Side-chain swaps in an antibody Fv against a DUF3572 protein

The target is a DUF3572 domain-containing protein from Rhodospirillales, possibly a single domain of it. Every structure and binding outcome here comes from computation, not experiment.

Target sequence: MHDTMLSPASAEVTALRALAWLVTDQDRAMRFLALTGCDSQTLRQRAGEAEVLGAVLDFLLDDESALLAFADEVDLPAQSVALARHALPGALRR

Starting Fv: VH: EVQLVESGGGLVQPGGSLRLSCAASGFIFNLYEMHWVRQAPGKGLEWVGALLPIDVTRYNSNLKSRFTISRDTSKNTVYLQMNSLRAEDTAVYYCARGRLPQGSLLLPYWGQGTLVTVSS VL: DIQMTQSPSSLSASVGDRVTITCRASESISIFLSWYQQKPGKAPKLLIYNANTLQSGVPSRFSGSGSGTDFTLTISSLQPEDFATYYCKQDYDVLFTFGQGTKVEIK

Computed backbone of the complex, before any changes:
Amino acid sequence: MHDTMLSPASAEVTALRALAWLVTDQDRAMRFLALTGCDSQTLRQRAGEAEVLGAVLDFLLDDESALLAFADEVDLPAQSVALARHALPGALRR
Amino acid sequence: EVQLVESGGGLVQPGGSLRLSCAASGFIFNLYEMHWVRQAPGKGLEWVGALLPIDVTRYNSNLKSRFTISRDTSKNTVYLQMNSLRAEDTAVYYCARGRLPQGSLLLPYWGQGTLVTVSS
Amino acid sequence: DIQMTQSPSSLSASVGDRVTITCRASESISIFLSWYQQKPGKAPKLLIYNANTLQSGVPSRFSGSGSGTDFTLTISSLQPEDFATYYCKQDYDVLFTFGQGTKVEIK
């Protein structure tokens, strides 16, 4: 169905939404920072980078409970996160 | 009801600066992408830029050196700061909101626009 | 940047006519193309997204087709309220671009 496809632009926004959601909970944020080796300032400064966006989506895809909680809160099908990971370019602009 | 109201337009001289505002209401401000789109008199639509979640910005390649998008969450307001203005920047400036949950970056909601005139 | 080229630039048609507007992208944008309608003095209105999906509240006489680089907006039976300028927009790359517009005039 056309409504389940994601463009590279939509994938970037989905990843940024996921990052915004992830940082609203102290436990989730600290787990993500520990796994990635980033501090919170570095994360915000680099949020537009494909490496950061990819890491955010990978974090959710590796944690089913977090994935489902995110998808429910933003009213997206959970599969949209995986679709976003696959559609996410290194730079969303060519 | 989603409402977007632009303000701050007016007459400015070339080389000047102007800050436009877009007051937003009727939705959770931080969840949505906010866009600026402009239209020169008698001309087509031109995307100016967007404020994405967590304050990531993207700009029209030709404008990014002179234009900055920001927000004040406490006022539910998005800004467009325009510097080094030129005659070709004369346009009606619209703000627009992206769509959730599906088809984000589509623009179903627009303000009524504010006119910027850059003239000697 | 992805360039969007519309044709024709303008057209005149009678009420009841079938109207077709085309939009071409400078590189493939898959299905990620939207159409907007703008009436004089008003903000644009989203009509169609993902090439062929009607936005809620849009009359069924509007339809869209295409994928890749070539897209079409069709109005099956033109009505007086359809006098407007129509724009395509690529939604593929985050540096969004519009076509230059097609003005539809009612005879």

The prefixes H: and L: mark the binder's heavy and light chains, and unprefixed residues belong to the target. Numbering runs sequentially along each chain and follows no antibody scheme.

The starting design sits on the target's N-terminal loop and the helix that follows. The light chain takes the loop and the helix's first turn, with L:F32 against M5, L6 and S7 and backbone hydrogen bonds to S7 and A9. The heavy chain covers V13, L16 and L19 with hydrophobic side chains and forms salt bridges from H:E33 to R17 and from H:R58 to E12. Each mutant is built on the incumbent, the best design so far, and compared with it.

1. The H:R58Y swap seems to help predicted binding. In CDR-H2, the arginine pairs with E12 and hydrogen-bonds to the G48 backbone. Tyrosine gives up both, but hydrogen-bonds to E12 and rests against it, which may compensate for the lost charge. Elsewhere, the H:L105 backbone gains a hydrogen bond to S10 and L:I31 leaves M5. This mutant becomes the incumbent.

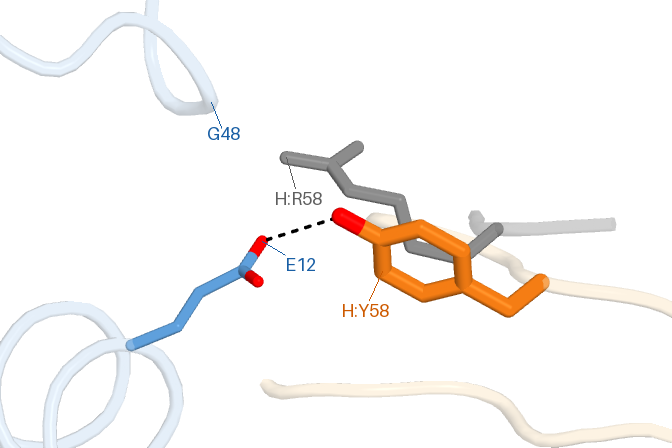
H:R58Y beside target E12 and G48, with the old side chain gray, the new one orange and target residues blue. Each close-up shows one of several predicted models, with close polar atoms joined by dashes; the text counts only contacts that most of the models share.

2. With H:I54A and L:D93N, predicted binding is about flat. The CDR-H2 isoleucine reaches L19, A20 and A47, while alanine keeps only L19. Either residue at L:93, in CDR-L3, just grazes A9. H:E33 picks up V13, and the hydrogen bond from H:L105 to S10 goes. The extra reach of isoleucine appears dispensable in this pairing, but the incumbent stays.

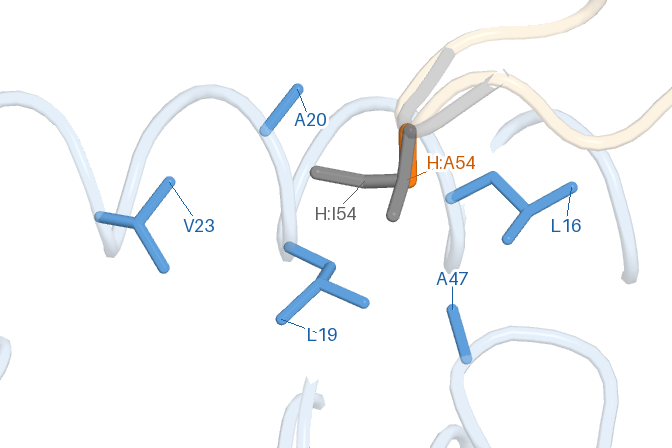
H:I54A with target L16, L19, A20, V23 and A47.

3. The mutant with H:Y32Q, H:E33Y and L:D91G should bind far less tightly than the incumbent. In CDR-H1, H:Q32 loses the tyrosine's contact with R17, and H:Y33 trades the R17 salt bridge for contact with V13. Neighbouring H:L31 loses its backbone hydrogen bond to R17 and its hold on A20 and W21. L:G91 keeps the backbone bond to S7. Stripping R17 of these partners is the likely cause, though no swap is isolated. None is kept.

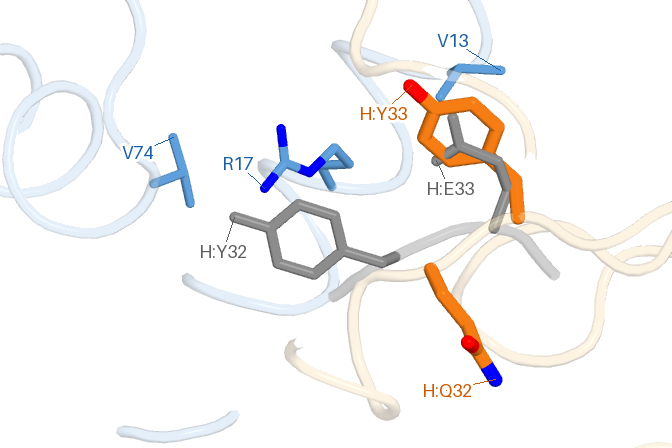
H:E33Y and H:Y32Q with target V13, R17 and V74.

4. The mutant with H:Y58K and H:L100I gains predicted affinity. Lysine restores a salt bridge to E12 in place of the tyrosine's contacts. In CDR-H3, isoleucine keeps S10 and V13 but lacks the leucine's reach to T14 and R17, and H:L105 lets go of S10 and V13. With so much contact lost, the gain is hard to explain or to assign to either swap. Both pass into the new incumbent.

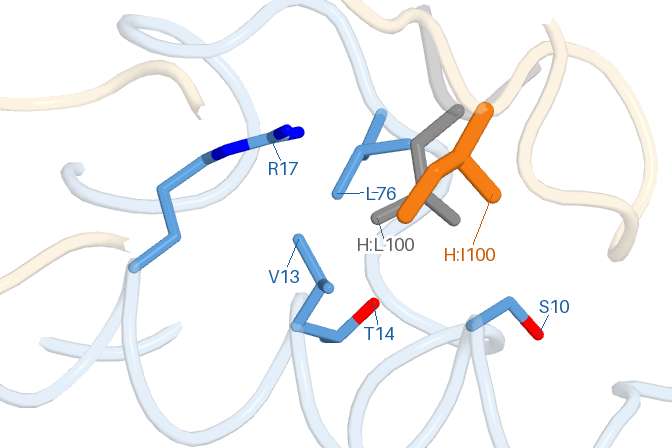
H:L100I with target S10, V13, T14, R17 and L76.

5. If H:R99K is introduced, the predicted verdict is essentially no change. Neither side chain at this CDR-H3 position touches the target consistently, and the positive charge is conserved. The incumbent stands.

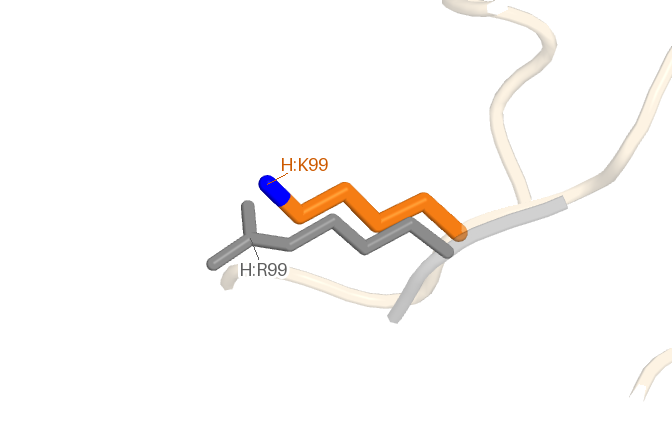
H:R99K, with no target residue near enough to draw.

6. According to the prediction, the L:F32Q mutant binds worse than the incumbent. The CDR-L1 phenylalanine lies across M5, L6 and S7, whereas glutamine meets only S7. A flexible polar side chain probably makes a poorer surface for the hydrophobic M5 and L6 than a ring does. The phenylalanine stays.

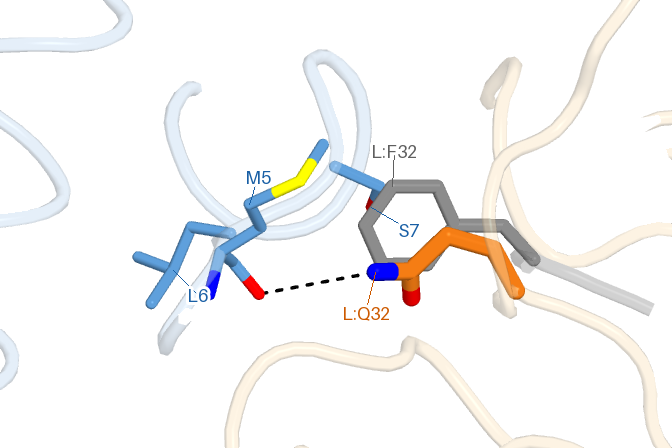
L:F32Q with target M5, L6 and S7.

7. Together, H:E33D, H:K58Y and H:P101I seem to help predicted binding. The shorter aspartate holds the R17 salt bridge and also touches V13. Tyrosine again hydrogen-bonds to E12 and leans on it, replacing the lysine's salt bridge. H:101, in CDR-H3, makes no lasting contact before or after, but nearby H:I100 gains L76 and H:L105 meets S10 and V13. Removing proline may let the loop settle closer, although the credit cannot be divided. All three swaps carry forward in the new incumbent.

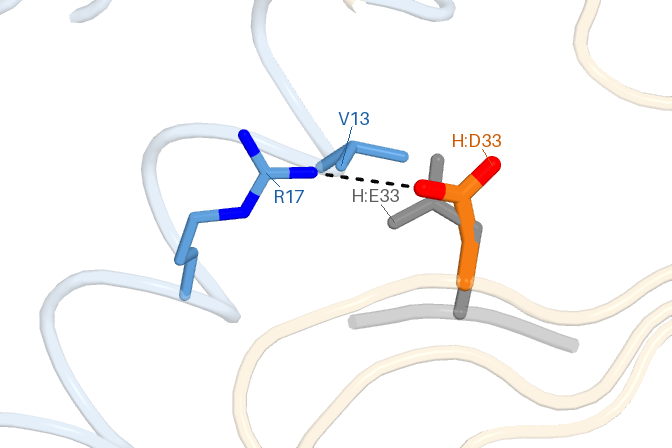
H:E33D with target V13 and R17.

8. With H:I28F and H:Q102Y, predicted binding is down. The CDR-H1 isoleucine rests against E73, which phenylalanine only brushes. In CDR-H3, tyrosine skims M5 just as glutamine does. Neither ring finds a new surface to cover, but the contacts explain little of the drop. Both swaps are discarded.

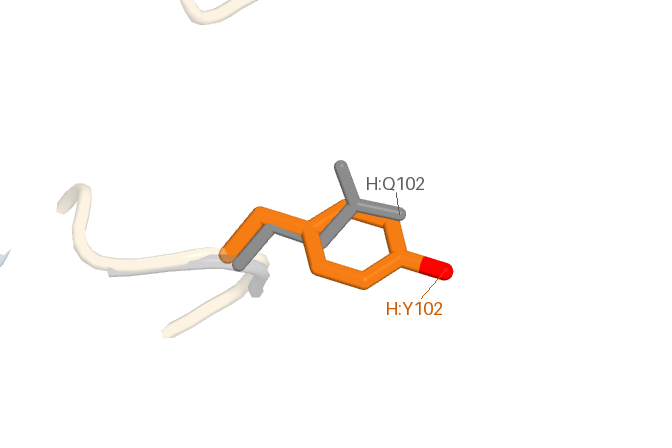
H:Q102Y, with no target residue within drawing range.

9. The mutant with H:D33Y, H:Y58R and H:L105F should bind far less tightly than the incumbent. The prediction cannot place it reliably, so its contacts are unknown. It removes the acid that pairs with R17, returns arginine to the E12 site, and enlarges a CDR-H3 leucine that fits against A9, S10 and V13. The lost acid and crowding at the helix are both plausible causes. The incumbent remains.

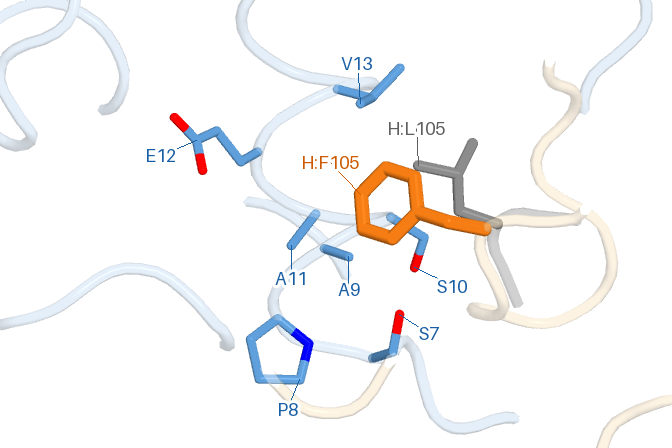
H:L105F, laid onto the incumbent's pose, with target S7 through V13.

10. The mutant with H:D33S, H:P53Y and H:G103D loses a great deal of predicted affinity. No dependable pose emerges. Serine cannot form the R17 salt bridge, and tyrosine replaces a compact CDR-H2 proline lying against L16 and R17. Aspartate adds bulk and charge where the CDR-H3 glycine hydrogen-bonds through its backbone to S7 and S10. Any of these could be responsible, and none is kept.

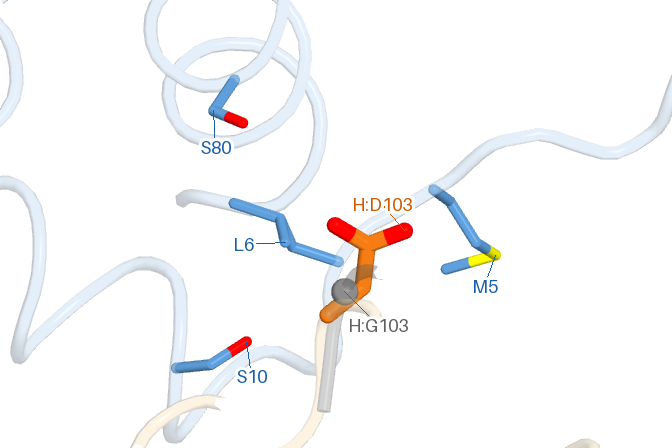
H:G103D with target M5, L6, S10 and S80.

11. If H:L31I is introduced, the predicted verdict is weaker binding. The backbone hydrogen bond to R17 and the contact with A20 survive, but the side chain no longer lies against R17 or W21. Isoleucine branches closer to the backbone, so shape probably matters here as well as hydrophobicity. Leucine stays.

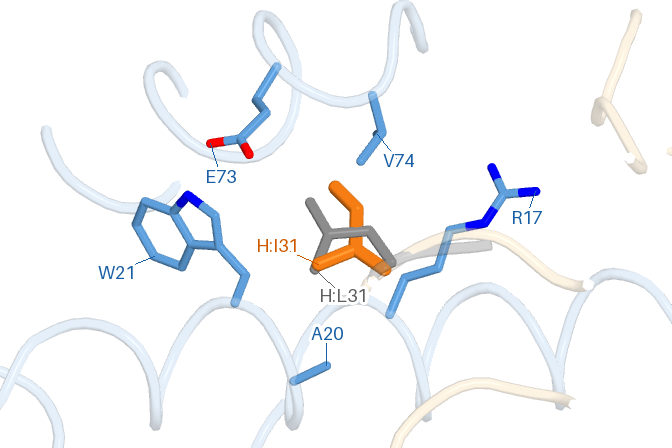
H:L31I with target R17, A20, W21, E73 and V74.

12. According to the prediction, the mutant with H:Y58R, H:I100L and L:D93S binds much like the incumbent. Arginine exchanges the tyrosine's E12 contacts for a salt bridge. Leucine keeps S10 and L76 and trades V13 for R17, while serine, like aspartate, hardly reaches A9. H:D33 and H:L52 also leave V13, and H:L105 leaves S10. Arginine at H:58 is thus tolerable, and probably not the sole cause of mutant 9's drop. The incumbent holds.

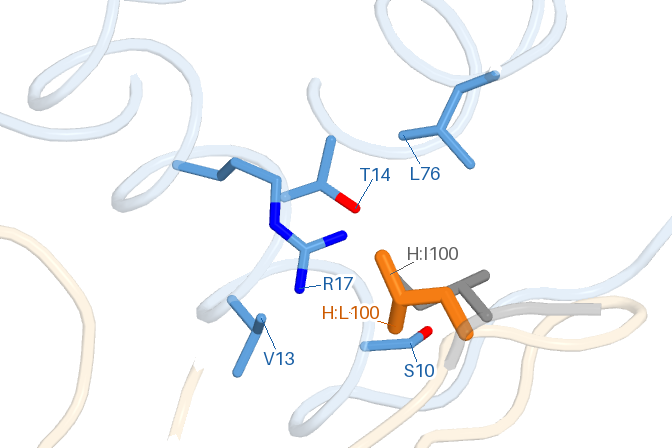
H:I100L with target S10, V13, T14, R17 and L76.

13. The H:I28E swap seems to do little to predicted binding. It replaces a hydrophobic contact with a negative charge close to the acidic E73, which H:L31 now touches. That contact may offset the repulsion, or the flexible glutamate may be exposed enough to escape it. The swap is not adopted.

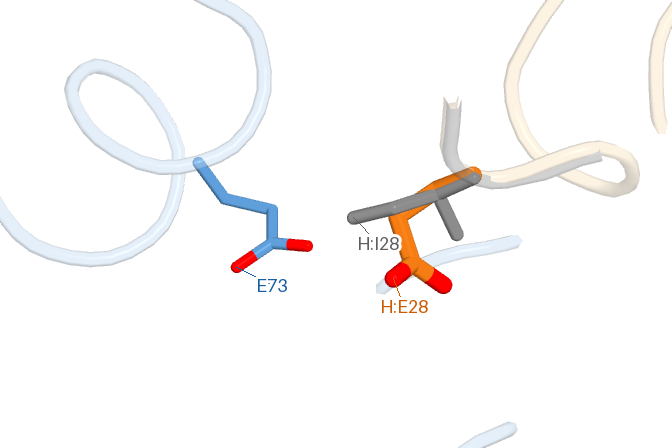
H:I28E with target E73.

14. With H:L52T and H:Y58N, predicted binding is sharply down. The mutant has no trustworthy pose. Both swaps shorten CDR-H2 side chains: threonine may cover V13 and L16 less well than leucine, and asparagine may fall short of E12. Their shares cannot be separated, and the incumbent stays.

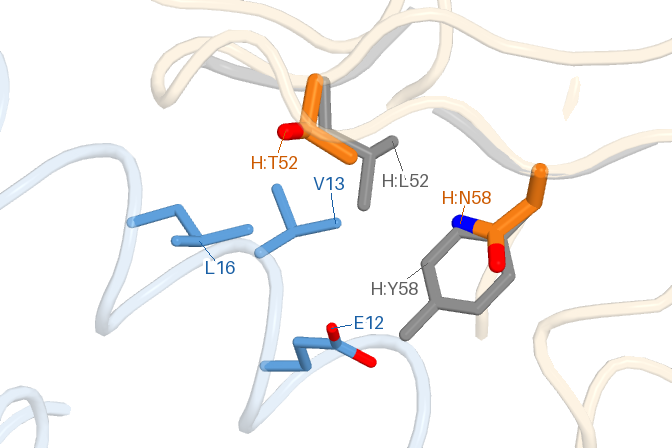
H:L52T and H:Y58N, laid onto the incumbent's pose, with target E12, V13 and L16.

15. The mutant with H:V56E, L:F32T and L:D91H should bind far less tightly than the incumbent. Its placement is too uncertain to show contacts. Glutamate puts a charge where CDR-H2 valine meets the hydrophobic L16, and histidine adds bulk where the CDR-L3 backbone bonds to S7. Threonine removes the ring over M5 and L6, a loss that costs predicted binding in mutant 6. None of these swaps is kept.

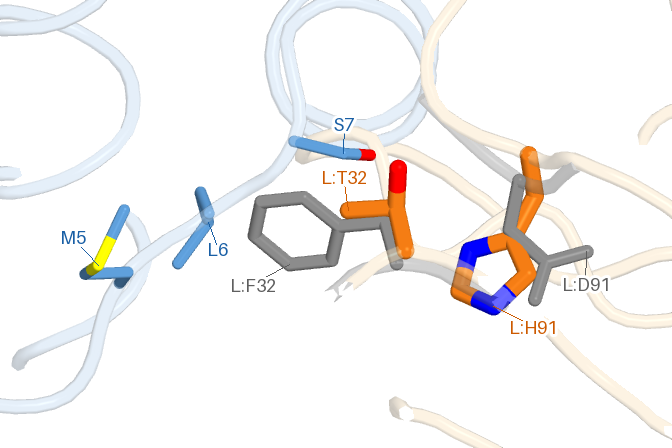
L:F32T and L:D91H, laid onto the incumbent's pose, with target M5, L6 and S7.

The best design overall is mutant 7, which differs from the start by H:E33D, H:R58Y, H:L100I and H:P101I. It is predicted to bind far better than the starting design, with a confidently modelled interface.

Final Fv: VH: EVQLVESGGGLVQPGGSLRLSCAASGFIFNLYDMHWVRQAPGKGLEWVGALLPIDVTYYNSNLKSRFTISRDTSKNTVYLQMNSLRAEDTAVYYCARGRIIQGSLLLPYWGQGTLVTVSS VL: DIQMTQSPSSLSASVGDRVTITCRASESISIFLSWYQQKPGKAPKLLIYNANTLQSGVPSRFSGSGSGTDFTLTISSLQPEDFATYYCKQDYDVLFTFGQGTKVEIK

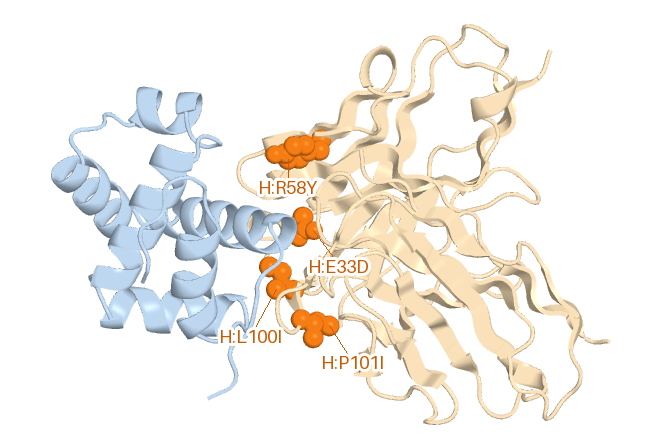
The final complex, with the target pale blue, the binder pale orange and side chains that differ from the start as orange spheres.

The predictions favor a binder that meets both R17 and E12 and covers the hydrophobic surface around them. For R17, they favor an acid at H:33, with H:Y32 alongside and leucine at H:31 reaching W21. Every mutant lacking that acid fares far worse, though each carries other swaps too. For E12, they favor a long hydrogen-bond donor at H:58. Tyrosine beats arginine in the one isolated comparison, while lysine and arginine both work in combinations. The best design covers V13 and L16 with nonpolar side chains at H:52, H:53, H:56, H:100 and H:105. It holds the N-terminal stretch with the ring of L:F32 and backbone hydrogen bonds from H:G103, L:D91 and L:Y92.

The clearest swaps to avoid are glutamine at L:32 and isoleucine at H:31, each predicted to weaken binding on its own. On evidence from combined swaps only, the predictions also disfavor short polar residues at H:52 and H:58, a charge at H:56, and added bulk at H:53, H:103, H:105 and L:91. They leave more freedom at H:54, H:99 and L:93, and H:28 accepts glutamate, but none of the swaps tried at these positions brings a predicted gain.